# A Minibinder Against a Fungal RNA Methyltransferase

The target is an RNA methyltransferase from Glomeromycetes, a class of fungi; the sequence used may be one domain of the protein. Enzymes of this family transfer methyl groups to RNA. The binder is a minibinder of 79 residues.

Target sequence: MQEQHLKKRKQNQDFKNIKKIKEEEIEQKFPLRASNLLGRIYSVSVALPGSIIENAQSAELKTYLAGQLARAFSIYKVDEIVIFNESGIPHNNKLENNNNINKKKNNNNGGIIKRKGGNNISSDSNVFLARILQYLETPQYLRKELFPVHQDLKYAGLLNPLDCPHHVRQDEKSRFREGVVTGKQLKNGEKGSLVDAGLTKNVIIEQSLKVGIRLTLDMGNYEIDGRYIKAEVVSPKIPKQNGLYWGYQIRIADSLSKVFTESPYPDGYDVTIGTSERGNIVDDAIDELPEFRHLLIVFGGLGGLEAAIDTDQDLKCNGEEADALFDLWINTCPNQGSRTIRTEEAVLITMATLRTAIDKKGCRE

Starting binder sequence: MSDDELYVGILQLVGFFMEYGIYKYIDKIEEKMKSEKNSELLEIYKKLVEIYGKEELKKLLKKELRNNIFRDIYDEEYD

Folding the sequences together gives this model.
């Protein structure tokens, strides 16, 4: 009795001391004082055509190109990647033909609906690029559960990891983790769901959610309740508001015009940048970047945005009028020595060149 | 509703789409919930419509569907 009481007091005191030390160590190791829990409320979106992978001659090289893009987007904290069909022909017909609703009903198995063992290769360059980018954005411990074997991913396992903050290791403690709802049974009529968050113990959440849903967790202090770790489902906005980059979202737009019209943001993109070798020299134009809440930067393929505009049937201008579609029309690498800059190169160059301006002009409130 | 409560509500709707494979027909979600007699989910849907408006909710649902089932929505079918 007396020994158990003293042991409980010591454990409580040790817990408080460990928590305080941990918080101080985190702040010292990761000096987020400039962003000091004042996370980013603005967003940066990048749009590019999936056709750029067609210039690579093999599946290995196409996969490597996608990996280069994923690294660039992660390094510069891109929030949304829009892959557009630069042919101007609506992809909806192709998507509807390739995406049988009855087939999904017949193959419902916790969010992984497609059959395994098939060697189906995506014929659409936009889908190929999007799949690899999504695979790389997904924390490693979720990939086997979320991505069935697919020919498009044959070489993706060899790519450099993104190593983003949401790619939390099993032995690393982070307040936030990504998870996937499992089909494991709860004991004795307990309510909620069991979530695989890449730990030796499953996480329990209060809500009952469909198996296979990916979600974001606030792990708190990793409180163990019996066999499970208790956690709360939180919006992915919460880690971002705490100063963490939490990965990118991907969408496919059937045309360049649908990059704008299908924006997930209620008021669309309030600042848009088109990139072109014919644009205003970035050295002068960068000072013109206004404050923004939702920035969109658009890249063309080998033929540039002008070619994509010429082929888009919903746009009411031609490629010679391309600058009229954007708030800024920028040449981000003037006087360069090659005949062309490939889109994957232009992304890295542009994000590096615009980095400081984006940091300064992104809305804080 | 908090951002977390809204997020959970959206995930519940995404789960419904995954179960019935109707993600392409987002405009028919209300009809499908009524035909399945899922009054609890229908209440969640109606609350989200009140908060966001129908069109903005569709945009948010499309975003989360892409994040949760993107890997399935674009795969080629067998003949």
């Amino acid at each position: 009795m007396q020994e158990q009481h003293l042991k409980k007091r010591k454990q409580n005191q040790d817990f408080k001391n460990i928590k305080k030390i941990k918080e101080e160590e985190i702040e010292q190791k990761f000096p987020l004082r400039a962003s000091n829990l004042l996370g980013r409320i603005y967003s940066v979106s990048v749009a590019l055509p999936g056709s750029i992978i067609e210039n690579a001659q093999s599946a290995e090289l196409k996969t490597y190109l996608a990996g280069q893009l994923a690294r660039a987007f992660s390094i510069y904290k891109v929030d949304e990647i829009v892959i557009f069909n630069e042919s101007g022909i609506p992809h909806n017909n192709k998507l509807e033909n390739n995406n049988n609703i009855n087939k999904k009903k017949n193959n419902n198995n916790g969010g992984i609906i497609k059959r395994k063992g098939g060697n189906n290769i995506s014929s659409d360059s936009n889908v190929f690029l999007a799949r690899i980018l999504q695979y790389l954005e997904t924390p490693q411990y979720l990939r086997k559960e979320l991505f069935p074997v697919h020919q498009d991913l044959k070489y993706a396992g060899l790519l450099n990891p993104l190593d983003c903050p949401h790619h939390v290791r099993q032995d690393e403690k982070s307040r936030f983790r990504e998870g996937v709802v499992t089909g494991k049974q709860l004991k004795n009529g307990e309510k909620g769901s069991l979530v695989d968050a890449g730990l030796t113990k499953n996480v329990i959440i209060e809500q009952s959610l469909k198996v296979g849903i990916r979600l974001t967790l606030d792990m708190g202090n990793y409180e163990i309740d019996g066999r499970y770790i208790k956690a709360e489902v939180v919006s992915p906005k919460i880690p971002k508001q705490n100063g963490l980059y939490w990965g990118y979202q991907i969408r496919i737009a059937d045309s360049l015009s649908k990059v704008f019209t299908e924006s997930p943001y209620p008021d669309g993109y309030d600042v848009t940048i088109g990139t072109s070798e014919r644009g205003n020299i970035v050295d002068d134009a960068i000072d013109e970047l206004p404050e923004f809440r939702h920035l969109l930067i658009v890249f063309g393929g080998l033929g540039g945005l002008e070619a994509a505009i010429d082929t888009d049937q919903d746009l009411k201008c031609n490629g010679e009028e391309a600058d009229a579609l954007f708030d800024l029309w920028i040449n981000t690498c003037p006087n360069q020595g090659s005949r062309t800059i490939r889109t994957e190169e232009a992304v890295l160059i542009t994000m590096a060149t615009l980095r400081t301006a984006i940091d300064k002009k992104g809305c804080r409130e | 509703m908090s951002d977390d409560e809204l997020y959970v509500g959206i995930l519940q709707l995404v789960g419904f789409f995954m179960e019935y494979g109707i993600y392409k027909y987002i405009d028919k979600i209300e009809e499908k919930m009524k035909s399945e007699k899922n009054s609890e989910l229908l209440e969640i849907y109606k609350k989200l419509v009140e908060i966001y408006g129908k069109e903005e909710l569709k945009k948010l649902l499309k975003k989360e569907l892409r994040n949760n089932i993107f890997r399935d929505i674009y795969d080629e079918e067998y003949d």

Every structure and every outcome below is computed, not measured, so real binding may differ from what is described.

## The Site and the Starting Interface

The starting binder is modelled on a surface built from three kinds of target structure. Strands supply G212 to T216 and Q249 to I252, loops supply L209 and V233 to S235, and a helix supplies V127, A130, R131 and Q134. Much of this surface is hydrophobic, but it also offers backbone groups that can hydrogen-bond, and a few charged side chains.

Three binder helices meet it. On helix 1, Y7, V8, L11 and M18 cover the hydrophobic strand and loop residues, while D4 hydrogen-bonds to the backbone of S235. Helix 4 lies near the target's Q249 and R214. Helix 5 brings F70 and Y74 to the target helix, and just beyond it D75 forms a salt bridge with R131. This starting binder is the first current lead.

## The Loop at Y25 and the Tyrosine of Helix 1

The first design carries the swap Y25M, in a binder loop. It is predicted to be neutral, and the current lead stays as it was. Neither Y25 nor M25 holds a lasting contact with the target. The modelled pose moves, but a side chain that takes no part in the interface before or after would be expected to matter little.

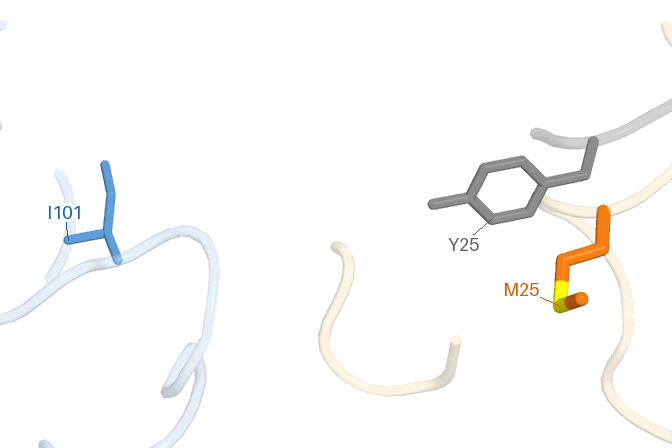
Close-up of the swap Y25M, with the old side chain gray, the new one orange and the target's I101 blue. Here and below, any dashes link polar atoms that lie close in one sampled model; the text counts only contacts that most of the models share.

The next design makes the swap Y7R on helix 1. It is expected to be a weaker binder than the current lead and is not kept. Y7 lies against the target's L215, V233, V234, S235 and P236, and its side chain hydrogen-bonds to the backbone of T216. With R7, the model finds no placement it can trust, so no new contacts can be read. A likely reason is that a charged arginine suits this largely hydrophobic patch poorly.

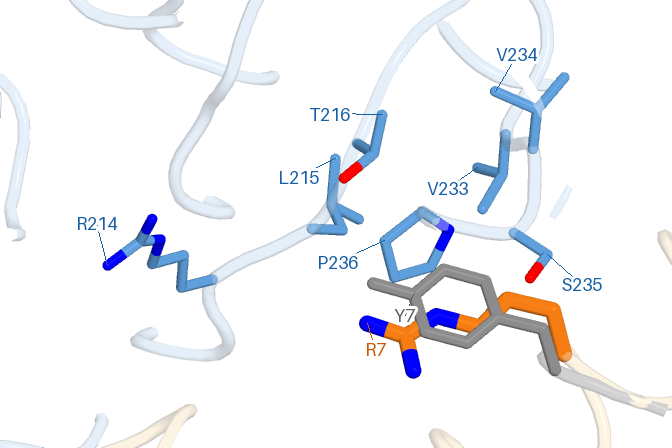
Close-up of the swap Y7R, laid onto the earlier design's pose, with target residues including L215, T216, V233, V234 and P236.

At the same position, another design has the swap Y7L. This too is computed to be unfavorable, and Y7 stays in the current lead. L7 still touches the target's V233, V234 and S235, but it loses L215, P236 and the hydrogen bond to T216. The pose shifts, and D4 loses its contacts with V234 and S235; a new contact between F70 and the target's F147 does not make up for this in the prediction. Leucine is hydrophobic, but it has neither the ring nor the hydroxyl of tyrosine, which may explain the loss.

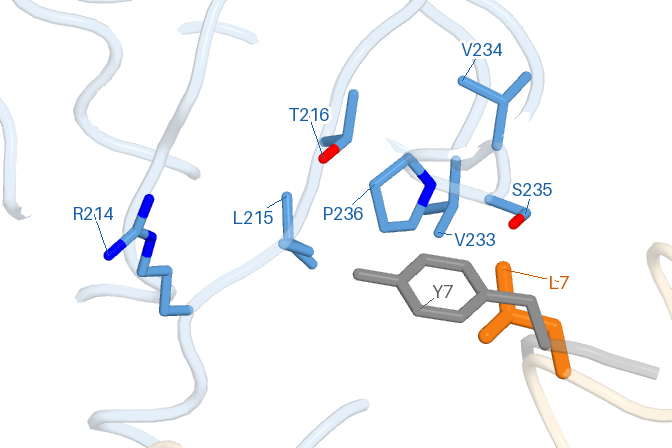
Close-up of the swap Y7L, with target residues including L215, T216, V233, V234 and P236.

## Helix 4 and Helix 1 Along the Strands

On helix 4, a design introduces the swap N68S. It is expected to be a stronger binder, and S68 is carried forward in a new current lead. Both N68 and S68 hydrogen-bond through the side chain to the backbone of the target's R214, so the polar contact survives in a smaller residue. As the pose shifts, V14 on helix 1 gains contact with I213, while E56 loses P266. The smaller serine may let the helices settle better, though the contacts alone do not prove it.

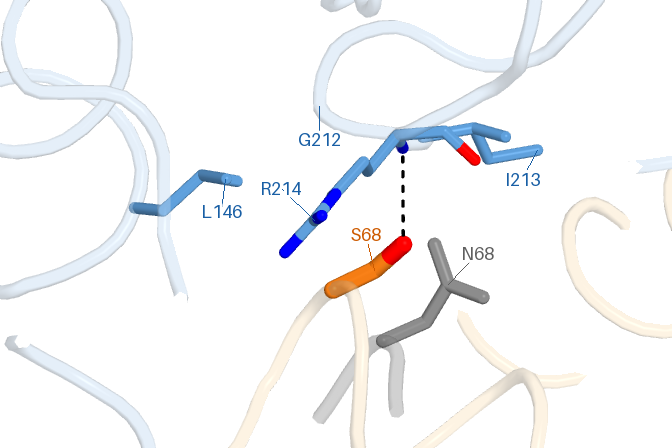
Close-up of the swap N68S, with the target's L146, G212, I213 and R214.

Two swaps come together in the following design: L11Q on helix 1 and K59V on helix 4. The pair is predicted to be deleterious, and neither is kept. L11 rests against the target's L209, I213 and L215; Q11 keeps the last two but loses L209. K59 sits beside E262 and hydrogen-bonds to the backbone of S263, whereas V59 has only a faint contact with E262. Valine cannot offer lysine's charge or its hydrogen bond, and glutamine puts a polar group among hydrophobic residues. Either change could be responsible, and this design does not separate them.

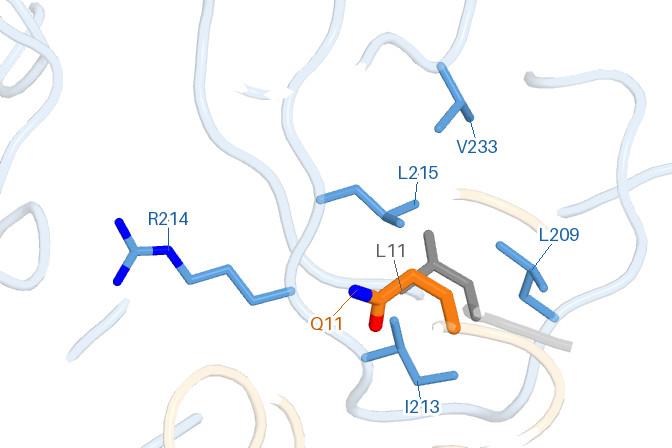
Close-up of the swap L11Q from the paired design, with the target's L209, I213, R214, L215 and V233.

Another pair follows: D4N on helix 1 and K63N on helix 4. Together they are computed to be favorable, and both enter the current lead. N4 repeats what D4 did, touching the target's V234 and hydrogen-bonding to the backbone of S235. K63 leans on Q249, while the shorter N63 makes only slight contact with Q249 and I250. The pose shifts, but the listed contacts do not explain the gain, and it cannot be assigned to either swap.

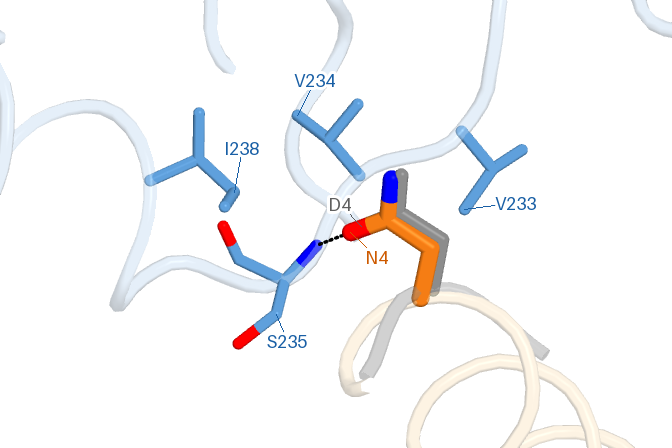
Close-up of the swap D4N from the paired design, with the target's V233, V234, S235 and I238.

## The C-Terminal Loop and Helix 1

In the loop near the binder's C-terminus, a design has the swap E76K. It is predicted to be neutral, and E76 remains. The swap reverses a charge, but neither side chain keeps a lasting contact with the target, which fits the absence of a clear effect.

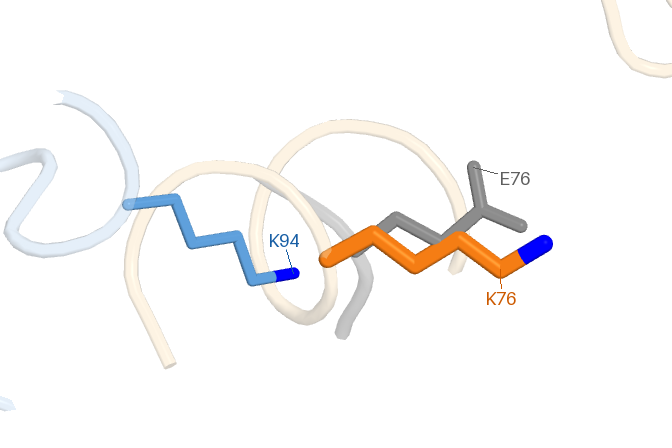
Close-up of the swap E76K, with the target's K94.

The swap Y7L is then tested again, now in a current lead that contains N4, N63 and S68. It is again expected to be a weaker binder and is set aside. L7 keeps the target's V233, V234 and S235 but loses L215, P236 and the bond to T216. The pose shifts, N4 loses its contacts with V234 and S235, and V8 loses V233. The changed background does not rescue leucine, consistent with a need for something that tyrosine provides and leucine lacks.

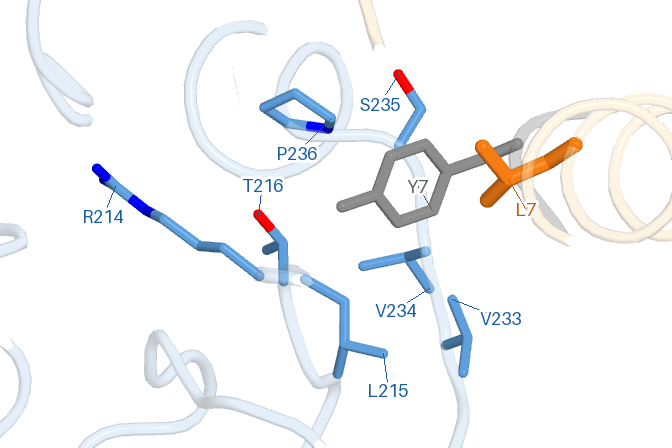
Close-up of the swap Y7L in the later background, with target residues including L215, T216, V233, V234 and P236.

A further design at this position has the swap Y7A, and the prediction is once more deleterious. Y7 stays. A7 touches only S235 of the target residues that Y7 covers. Elsewhere, N67 gains hydrogen bonds to Q134 and to the backbone of I250, but L11 loses L215 and K59 loses its bond to S263. Alanine is probably too small to cover this hydrophobic patch.

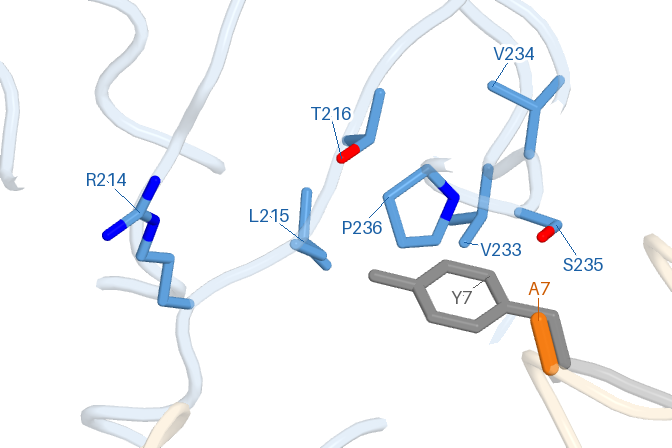
Close-up of the swap Y7A, with target residues including L215, T216, V233, V234 and P236.

Next, Y7I and L11F are made together on helix 1. The combination is computed to be unfavorable, and neither swap is retained. I7 reaches only the target's V234 and S235, giving up the bond to T216. F11 keeps all of L11's contacts and adds V233. N4 also loses its bond to S235. The contacts lost at position 7 are a plausible cause, but the effect of F11 alone remains unknown.

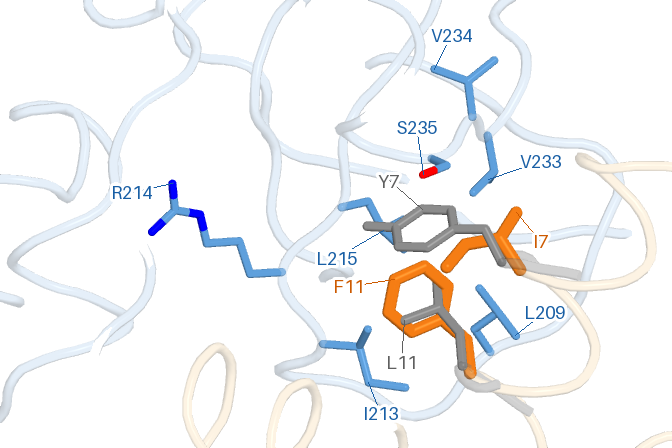
Close-up of the swaps Y7I and L11F, with target residues including L209, I213, L215, V233 and V234.

## Helix 4 Near Q134 and Helix 1 Near V233

On helix 4, a design makes the swap R66S. It is predicted to be beneficial, and S66 joins the current lead. R66 only grazes the target's Q134 and I250 in the preceding lead, while S66 hydrogen-bonds to Q134 through its own backbone. The pose shifts: N67 gains a hydrogen bond to Q134, F70 meets V127 and E19 meets K210, although S68 loses I213. Replacing a long, charged side chain with a small one may allow a closer fit here.

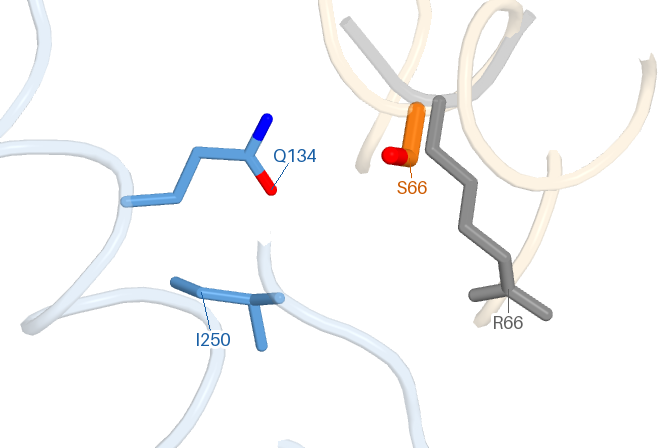
Close-up of the swap R66S, with the target's Q134 and I250.

The swap V8H changes helix 1 beside the tyrosine. This design is expected to be a weaker binder, and V8 stays. V8 touches the target's Q207 and V233. H8 keeps both and adds hydrogen bonds to Q207 and to the backbone of V233. Yet Y7 loses its bond to T216 and its contact with V233, and L11 loses I213. The bulkier, more polar histidine may disturb its neighbors by more than its new bonds repay.

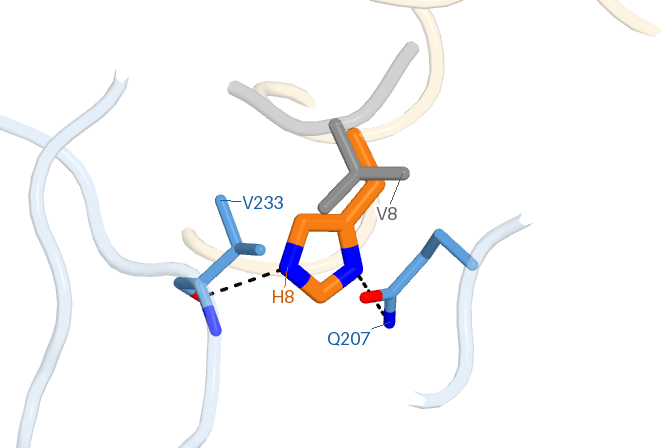
Close-up of the swap V8H, with the target's Q207 and V233.

Helix 4 is altered again by the swap E55K. The effect is predicted to be neutral, and the current lead keeps E55. Neither residue holds a lasting contact with the target, despite the reversed charge. E19 loses its contact with K210, without a clear predicted cost.

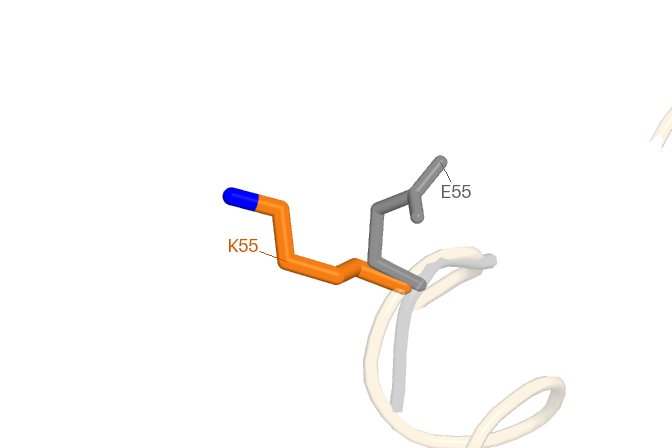
Close-up of the swap E55K, where no target residue is close enough to be drawn.

One more design combines two helix 1 swaps, N4A and V14I. It is computed to be unfavorable, and neither is adopted. N4 touches V234 and hydrogen-bonds to the backbone of S235; A4, whose side chain cannot hydrogen-bond, has only a weak contact with V233. V14 touches I213, but I14 has no lasting contact. The pose shifts, and both Y7 and S68 lose their hydrogen bonds to the target backbone. New contacts from D3 to K237 and from N63 to Q249 do not offset this in the prediction, and the two swaps cannot be judged separately.

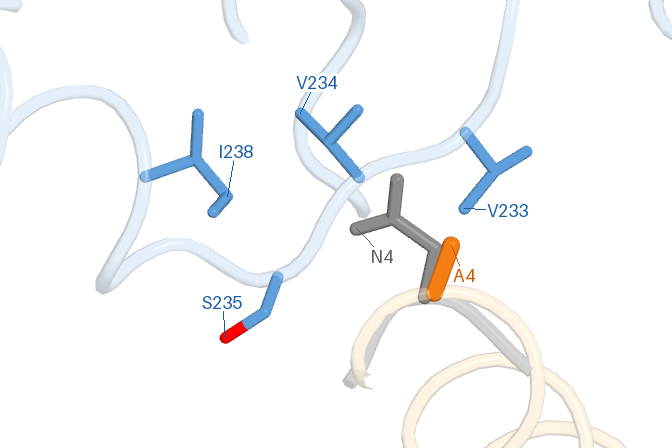
Close-up of the swap N4A from the paired design, with the target's V233, V234, S235 and I238.

## The Resulting Design

The overall best design is the lead that contains D4N, K63N, R66S and N68S. It is predicted to be a far stronger binder than the starting one, with a confidently modelled interface.

Final binder sequence: MSDNELYVGILQLVGFFMEYGIYKYIDKIEEKMKSEKNSELLEIYKKLVEIYGKEELKKLLKNELSNSIFRDIYDEEYD

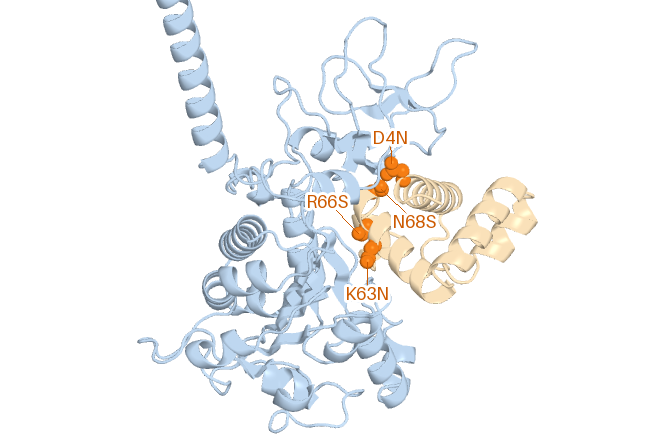
The whole final complex, with the target pale blue, the binder pale orange and the side chains that differ from the start as orange spheres.

## What This Target Wants From a Binder

The predictions favor a helix 1 that covers the target's hydrophobic strand and loop residues. Position 7 is the clearest case: tyrosine is preferred over arginine, leucine and alanine, and the paired swap to isoleucine agrees. Phenylalanine is untested, so the roles of ring and hydroxyl remain unseparated. Position 8 favors valine, even over a histidine that adds hydrogen bonds. Leucine at 11 and valine at 14 fit the hydrophobic surface, but their alternatives were tested only in pairs.

Position 4 suits a side chain that can hydrogen-bond to the backbone of S235. Asparagine is in the best design, though its benefit over aspartate is not isolated. On helix 4, the predictions favor small serines at 66 and 68, the latter keeping a bond to the backbone of R214. Lysine at 59, near E262, is a reasonable choice with weaker support. On helix 5, F70 and Y74 cover the target helix, but neither was varied.

What to avoid, by these predictions, is charge or lost bulk at position 7, and new polar contacts that disturb neighboring ones. Positions 25, 55 and 76, away from the interface, appear tolerant of the swaps tried.